Side-chain edits in a minibinder against a TetR family regulator

The site on this TetR family transcriptional regulator from Bacillota poses a mixed chemical problem: its helices present hydrophobic side chains among acidic and basic ones, so a binder must cover nonpolar surface while accommodating nearby charges. All structures and binding outcomes here are computed, and none is measured.

Target sequence: MQTNRKNVSKEIIIETTLRLIEEKGGIKDVNLREIAKNIGCAHTNLYNYFNSLDEIFWEALGQVLLKMIDYVDVNLAYETDPEEKLYLALSNIIDFSMDHPGWYRLIWLEAIDGTPSSEVNEILHLPTRGFNAMLIKLSNNKLSEERANLIGDILMTYLHGELCKWINNRSFKNSRSETKMSVFSNLKYLYKLLIQREEDKA

Starting binder, 81 residues: MKFRELYKLKSKIKNKESLMKITKELKKKTNGEDSEFVDSAEEAIKNSGNGKSFVYLFFFFIFFFGDDELRELFYEIIKKL

Predicted structure:
Amino acid sequence: MQTNRKNVSKEIIIETTLRLIEEKGGIKDVNLREIAKNIGCAHTNLYNYFNSLDEIFWEALGQVLLKMIDYVDVNLAYETDPEEKLYLALSNIIDFSMDHPGWYRLIWLEAIDGTPSSEVNEILHLPTRGFNAMLIKLSNNKLSEERANLIGDILMTYLHGELCKWINNRSFKNSRSETKMSVFSNLKYLYKLLIQREEDKA
Amino acid sequence: MKFRELYKLKSKIKNKESLMKITKELKKKTNGEDSEFVDSAEEAIKNSGNGKSFVYLFFFFIFFFGDDELRELFYEIIKKL
Repeated sequence: MQTNRKNVSKEIIIETTLRLIEEKGGIKDVNLREIAKNIGCAHTNLYNYFNSLDEIFWEALGQVLLKMIDYVDVNLAYETDPEEKLYLALSNIIDFSMDHPGWYRLIWLEAIDGTPSSEVNEILHLPTRGFNAMLIKLSNNKLSEERANLIGDILMTYLHGELCKWINNRSFKNSRSETKMSVFSNLKYLYKLLIQREEDKA
Repeated sequence: MKFRELYKLKSKIKNKESLMKITKELKKKTNGEDSEFVDSAEEAIKNSGNGKSFVYLFFFFIFFFGDDELRELFYEIIKKL
């Protein structure tokens, strides 16, 4: 009695794809034949669920973004100081990115043809919305959504610049911990400068 | 609870009025710091624009800054909508 080895679903296809992207460090060596082989089905069966490899990549991107948001929440409940919560959230984003370079490339660096579904497109905006909410909360609702978006964009753009250097072996620090410590220190510095400017504008 | 599970319920919140009703229910069932937190989140909603951003603002306030009890209570209230 064969049981579940040949059960195919959208969820199994997406999960297998994410595992392969992680193992291969990006999407370039991930194709329909490899995905089907790892599931144990004919690659033509994948077309019962998706119209293209690019559609699979878009859906995988949406799922990994949700995983990242869940990861950002790790241990946040135990930190009661709001500013330290922000710092812990930033630390978790750095760890997630450094631990999952293939997923980082899928989210931010890989070109994917076609367009995402409306649901995936909404998910694409969640990291920005979550970070803006954190900044607004920390300001005791004093930051407008517009100002939070500007400050958040500056901080996240700096972070992405440093993560791109790390992911592509262009960070010339010798270790993961040295790199993380430097990036984190600069994020704190930028945050304090940007928030101090807001407090001084009275 | 994972953000993904809460996110599945977002479509049940159709406008600011619906969300304000949820915050009133939350305030009835909370006290102390949780009730003060709900007040702060309610104020942020009142000050936000009319787009869909207020839903996500409140979701992320609850998810990142709320304790486990508040998150569960929020989930149960939305689920009944």

Each step edits the reference, meaning the best design so far, and is compared with it. Edited residues belong to the binder, and the residues they contact belong to the target.

Step 1 makes F3->H and A44->P. F3, in helix 1, lies against L66, I69 and L126, while A44, in helix 3, only grazes N141. With these edits, predicted binding falls sharply. No reliable complex emerges. Histidine may be too polar for this patch, or proline may disrupt helix 3.

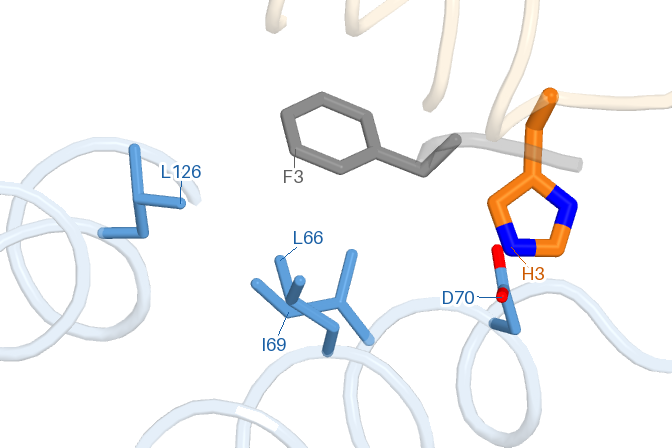
F3->H overlaid on the reference pose near target L66, I69, D70 and L126, with the old side chain gray, the new one orange and target residues blue. Dashes in these pictures mark polar contacts in a single prediction; the discussion ignores those that don't recur across predictions.

Step 2 makes R4->S in helix 1 and L57->I in helix 4, where the old residues touch L66 and A133, respectively. The predicted binding outlook is positive, and the pair becomes the reference. S4 hydrogen-bonds to D70, and I57 reaches E145. A small hydroxyl may suit the nearby carboxylate, though either edit could be responsible.

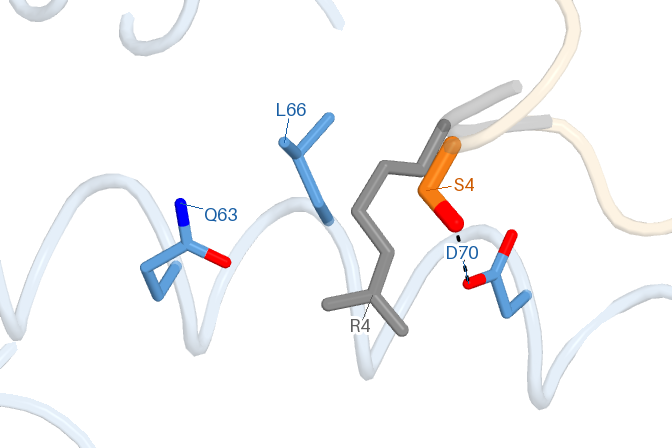
R4->S beside target Q63, L66 and D70.

Step 3 makes S40->G and E43->D in helix 3, where both residues hydrogen-bond to N141. The pair makes for a worse predicted binder and is dropped. G40 keeps only the backbone bond, and the shorter D43 hardly reaches N141. Lost polar contacts, or a helix loosened by glycine, could explain this.

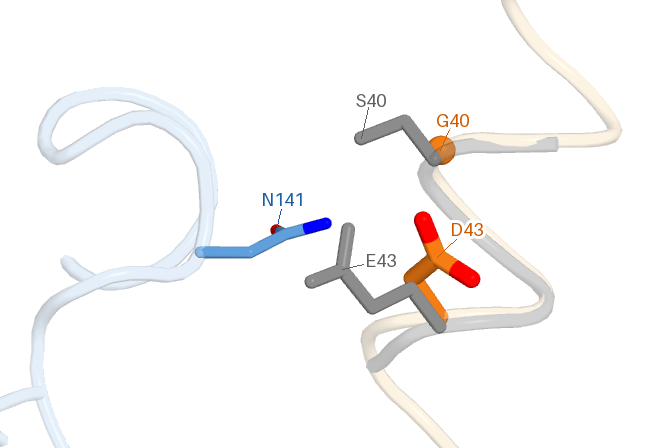
S40->G and E43->D beside target N141.

Step 4 makes Y7->K and F60->N. Y7, in helix 1, covers L66, I123 and L126, and F60, in helix 4, covers L126, R129, G130 and A133. Binding is expected to drop steeply, and the reference stands. The variant has no dependable docked structure, plausibly because polar side chains replace both rings around L126.

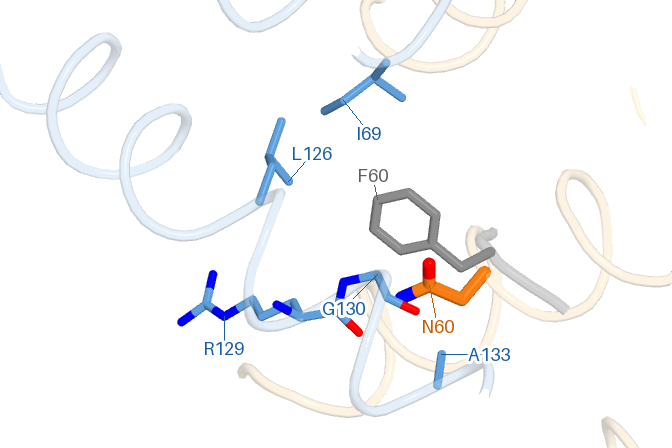
F60->N overlaid on the reference pose near target I69, L126, R129, G130 and A133.

Step 5 makes Y7->F and S40->D, replacing the ring on L66, I123 and L126 and the serine bonded to N141. The computed outlook is favorable, and both edits are kept. F7 retains the packing and adds E119, while D40 keeps the backbone bond and forms a salt bridge with K137. The tyrosine hydroxyl seems dispensable, but the gain cannot be assigned to either edit.

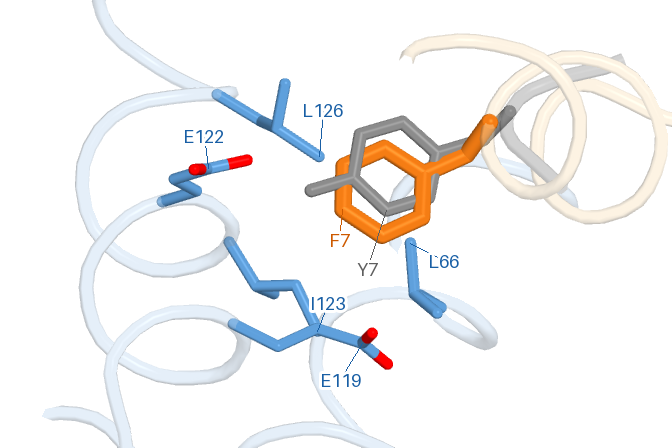
Y7->F among target L66, E119, E122, I123 and L126.

Step 6 makes S53->D in helix 4, where serine rests on R129 and hydrogen-bonds to E145. This yields a much worse predicted binder and is discarded. D53 forms a salt bridge with R129 but puts negative charge beside E145. Repulsion and the lost hydrogen bond probably outweigh the new pairing.

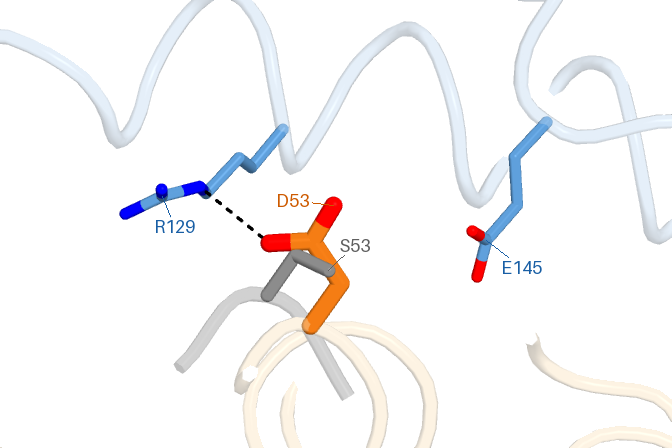
S53->D with target R129 and E145.

Step 7 makes S48->I and R71->K. S48, in a loop, just brushes E145, and R71, in helix 5, forms a salt bridge with D73. Predicted binding goes up, and the reference takes both edits. I48 packs against E145, whereas K71 has no lasting contact. The larger loop residue may supply useful surface, and the old salt bridge appears unnecessary.

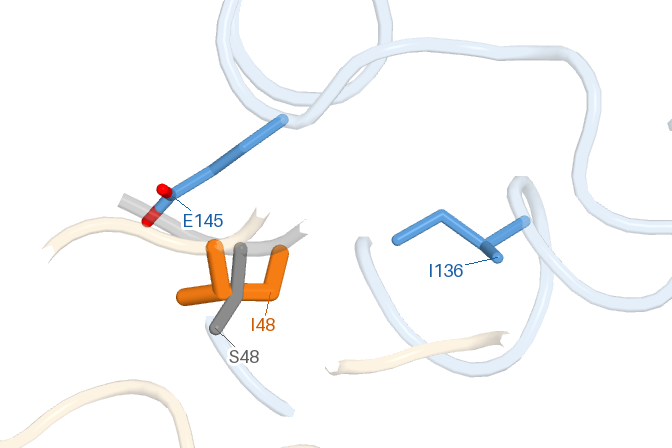
S48->I near target I136 and E145.

Step 8 makes F64->W in helix 4, where phenylalanine sits among V72, L76, G130 and M134, with a backbone bond to K85. The predicted outlook is roughly neutral, so F64 stays. W64 gains a hydrogen bond to D73 but gives up V72, changes that may cancel.

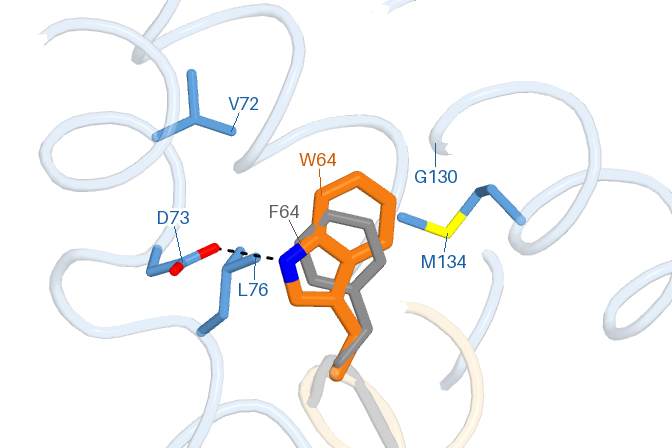
F64->W among target V72, D73, L76, G130 and M134.

Step 9 makes Y56->L and F60->Y in helix 4. Both old rings lie on L126 and R129; Y56 also hydrogen-bonds to E122, and F60 reaches I69 and G130. The result is a weaker predicted binder, which is set aside. L56 loses the E122 bond, while Y60 adds contact with A133 and a bond to the L126 backbone. The cost may come from losing one hydroxyl or from burying the other.

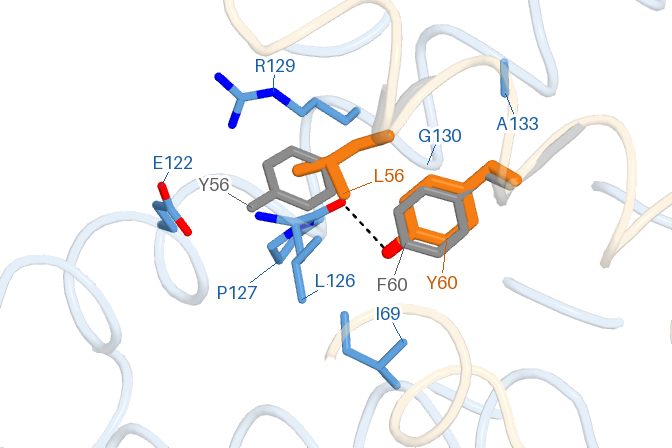
Y56->L and F60->Y among target I69, E122, L126, P127, R129, G130 and A133.

Step 10 makes S11->R at a helix 1 position with no persistent target contact. Predicted binding stays about level, and the edit is not adopted. Arginine finds no steady partner either, which probably accounts for the indifference.

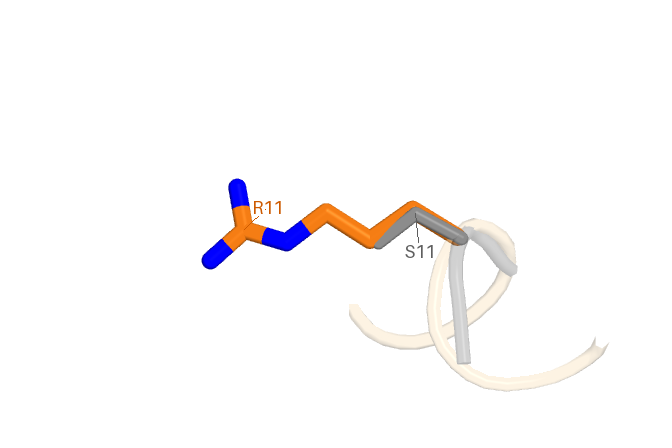
S11->R, with no target residue near enough to draw.

Step 11 makes D40->Q and F60->R. D40 holds a backbone bond to N141, and F60 covers I69, L126, R129 and G130. The computed outlook is strongly negative, and neither edit is kept. Q40 adds a hydrogen bond to K137, while R60 pairs with D73 and keeps only G130 of the old patch. Lost nonpolar packing is a likely cause, although the edits are not separated.

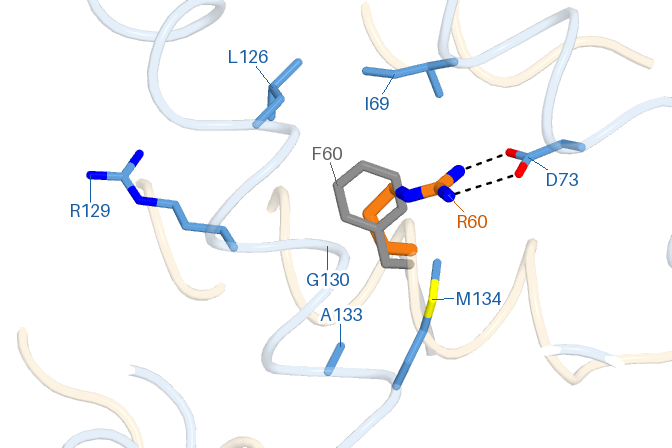
F60->R among target I69, D73, L126, R129, G130, A133 and M134.

Step 12 makes S53->I and F64->W, replacing the serine bonded to E145 and the ring among V72, L76, G130 and M134. Together they make a poorer predicted binder, and the reference holds. W64 behaves as before, and I53 touches R129 but cannot bond to E145. Because F64->W alone is neutral on this reference, the missing hydroxyl is the likelier cause.

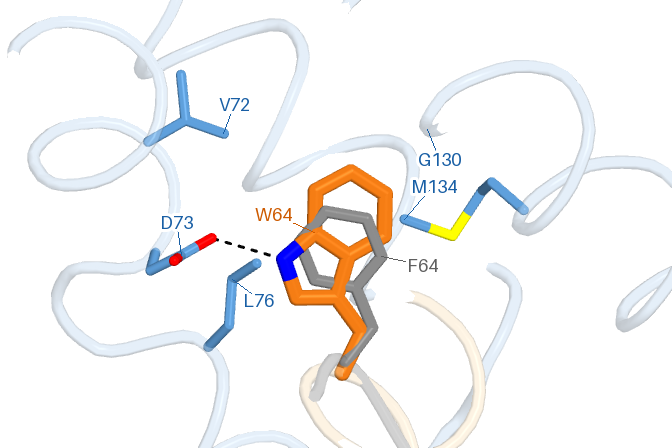
F64->W, from the pair with S53->I, among target V72, D73, L76, G130 and M134.

Step 13 makes E43->F and F61->Y. E43 lies against N141, and F61, in helix 4, against A133 and K137. Binding is predicted to go down, so both are dropped. F43 still touches N141, and Y61 adds hydrogen bonds to N141 and the K137 backbone. However, binder F7 loses L66, E119 and I123, suggesting a shift that sacrifices packing elsewhere.

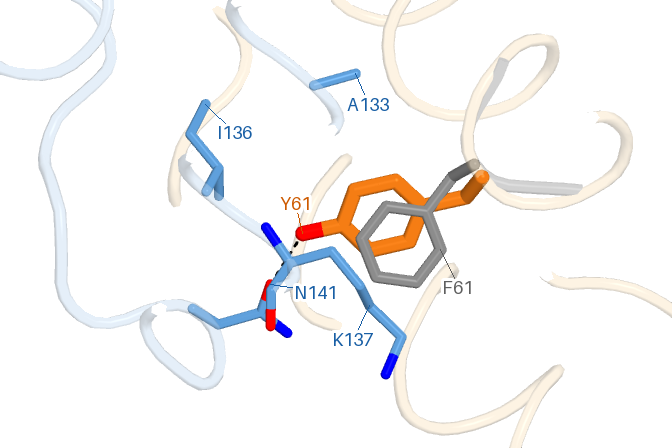
F61->Y near target A133, I136, K137 and N141.

Step 14 makes F7->L and I57->L. F7 spans L66, E119, I123 and L126, and I57 meets R129, N132 and A133. The predicted outlook is markedly worse, and the reference is retained. L7 keeps only L66 and I123, L57 keeps only R129, and binder S53 loses its bond to E145. Leucine seems to fit one or both positions less well, despite being hydrophobic.

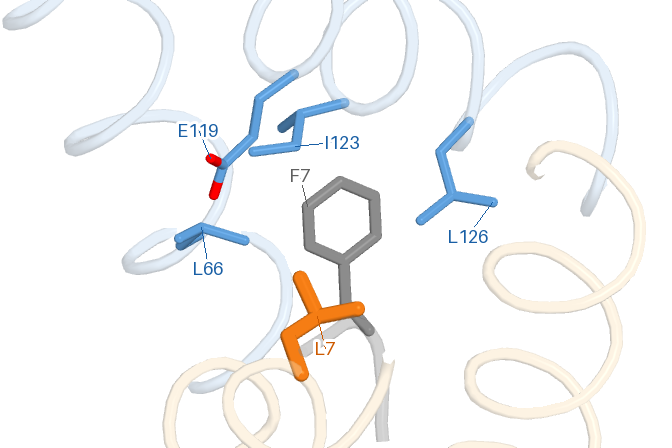
F7->L near target L66, E119, I123 and L126.

Step 15 makes F63->H in helix 4, where phenylalanine leans on D73. This makes for a better predicted binder, which becomes the reference. H63 preserves the packing and adds a hydrogen bond to D73. A ring able to donate a hydrogen bond probably suits the carboxylate better than a purely nonpolar one.

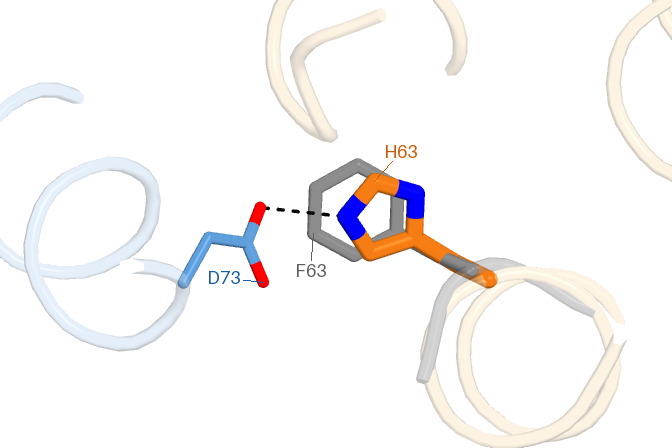
F63->H beside target D73.

Step 16 makes S11->R and F64->W, changing the serine without a steady partner and the ring among V72, L76, G130 and M134. Predicted binding declines, and the pair is rejected. R11 remains unengaged, and W64 again trades V72 for D73. Each edit was neutral on the previous reference, and the contacts do not clearly explain the loss, though W64 might compete with binder H63 for D73.

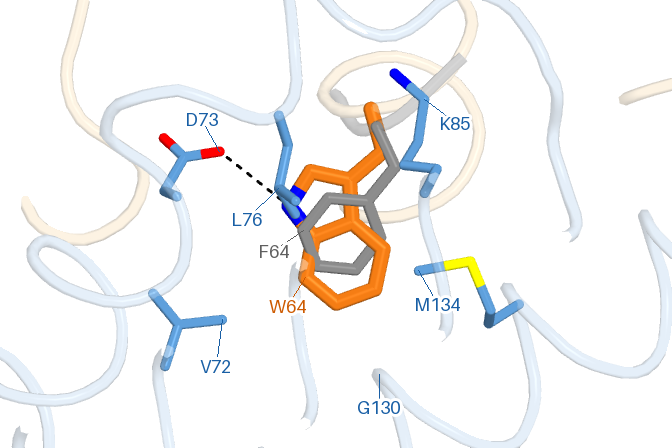
F64->W, from the pair with S11->R, among target V72, D73, L76, K85, G130 and M134.

The best design is that of step 15, carrying R4->S, Y7->F, S40->D, S48->I, L57->I, F63->H and R71->K. Its interface is modelled with confidence, and it is predicted to bind far better than the start.

Final binder: MKFSELFKLKSKIKNKESLMKITKELKKKTNGEDSEFVDDAEEAIKNIGNGKSFVYIFFFFIHFFGDDELKELFYEIIKKL

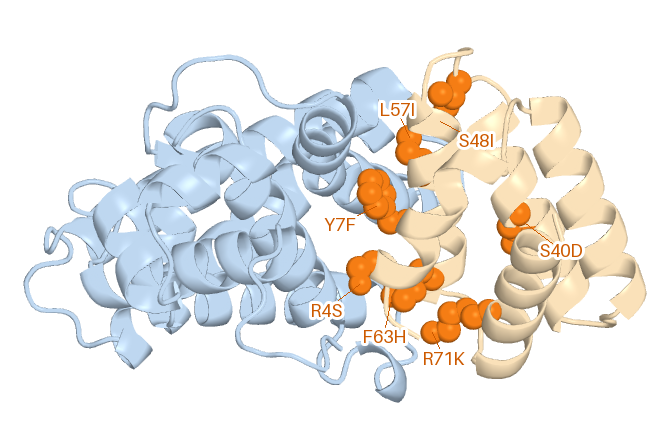
The final complex, with the target pale blue, the binder pale orange and side chains that differ from the start as orange spheres.

The predictions favor an aromatic core, with binder F3, F7, Y56 and F60 around target L126, F64 against V72, L76 and M134, and F61 and F65 against K137. Isoleucine at binder positions 48 and 57 accompanies gains near target E145. At the acidic rim, they favor hydrogen-bond donors: binder S4 for target D70, S53 for E145, Y56 for E122 and, most clearly, H63 for D73.

They disfavor negative charge at binder position 53 and, judging from paired edits, isoleucine there, polar replacements at 3, 7 or 60, and leucine at 7. Tryptophan at 64 and arginine at 11 bring no predicted benefit. An added salt bridge or hydrogen bond tends not to pay when it comes with lost packing or places like charges together.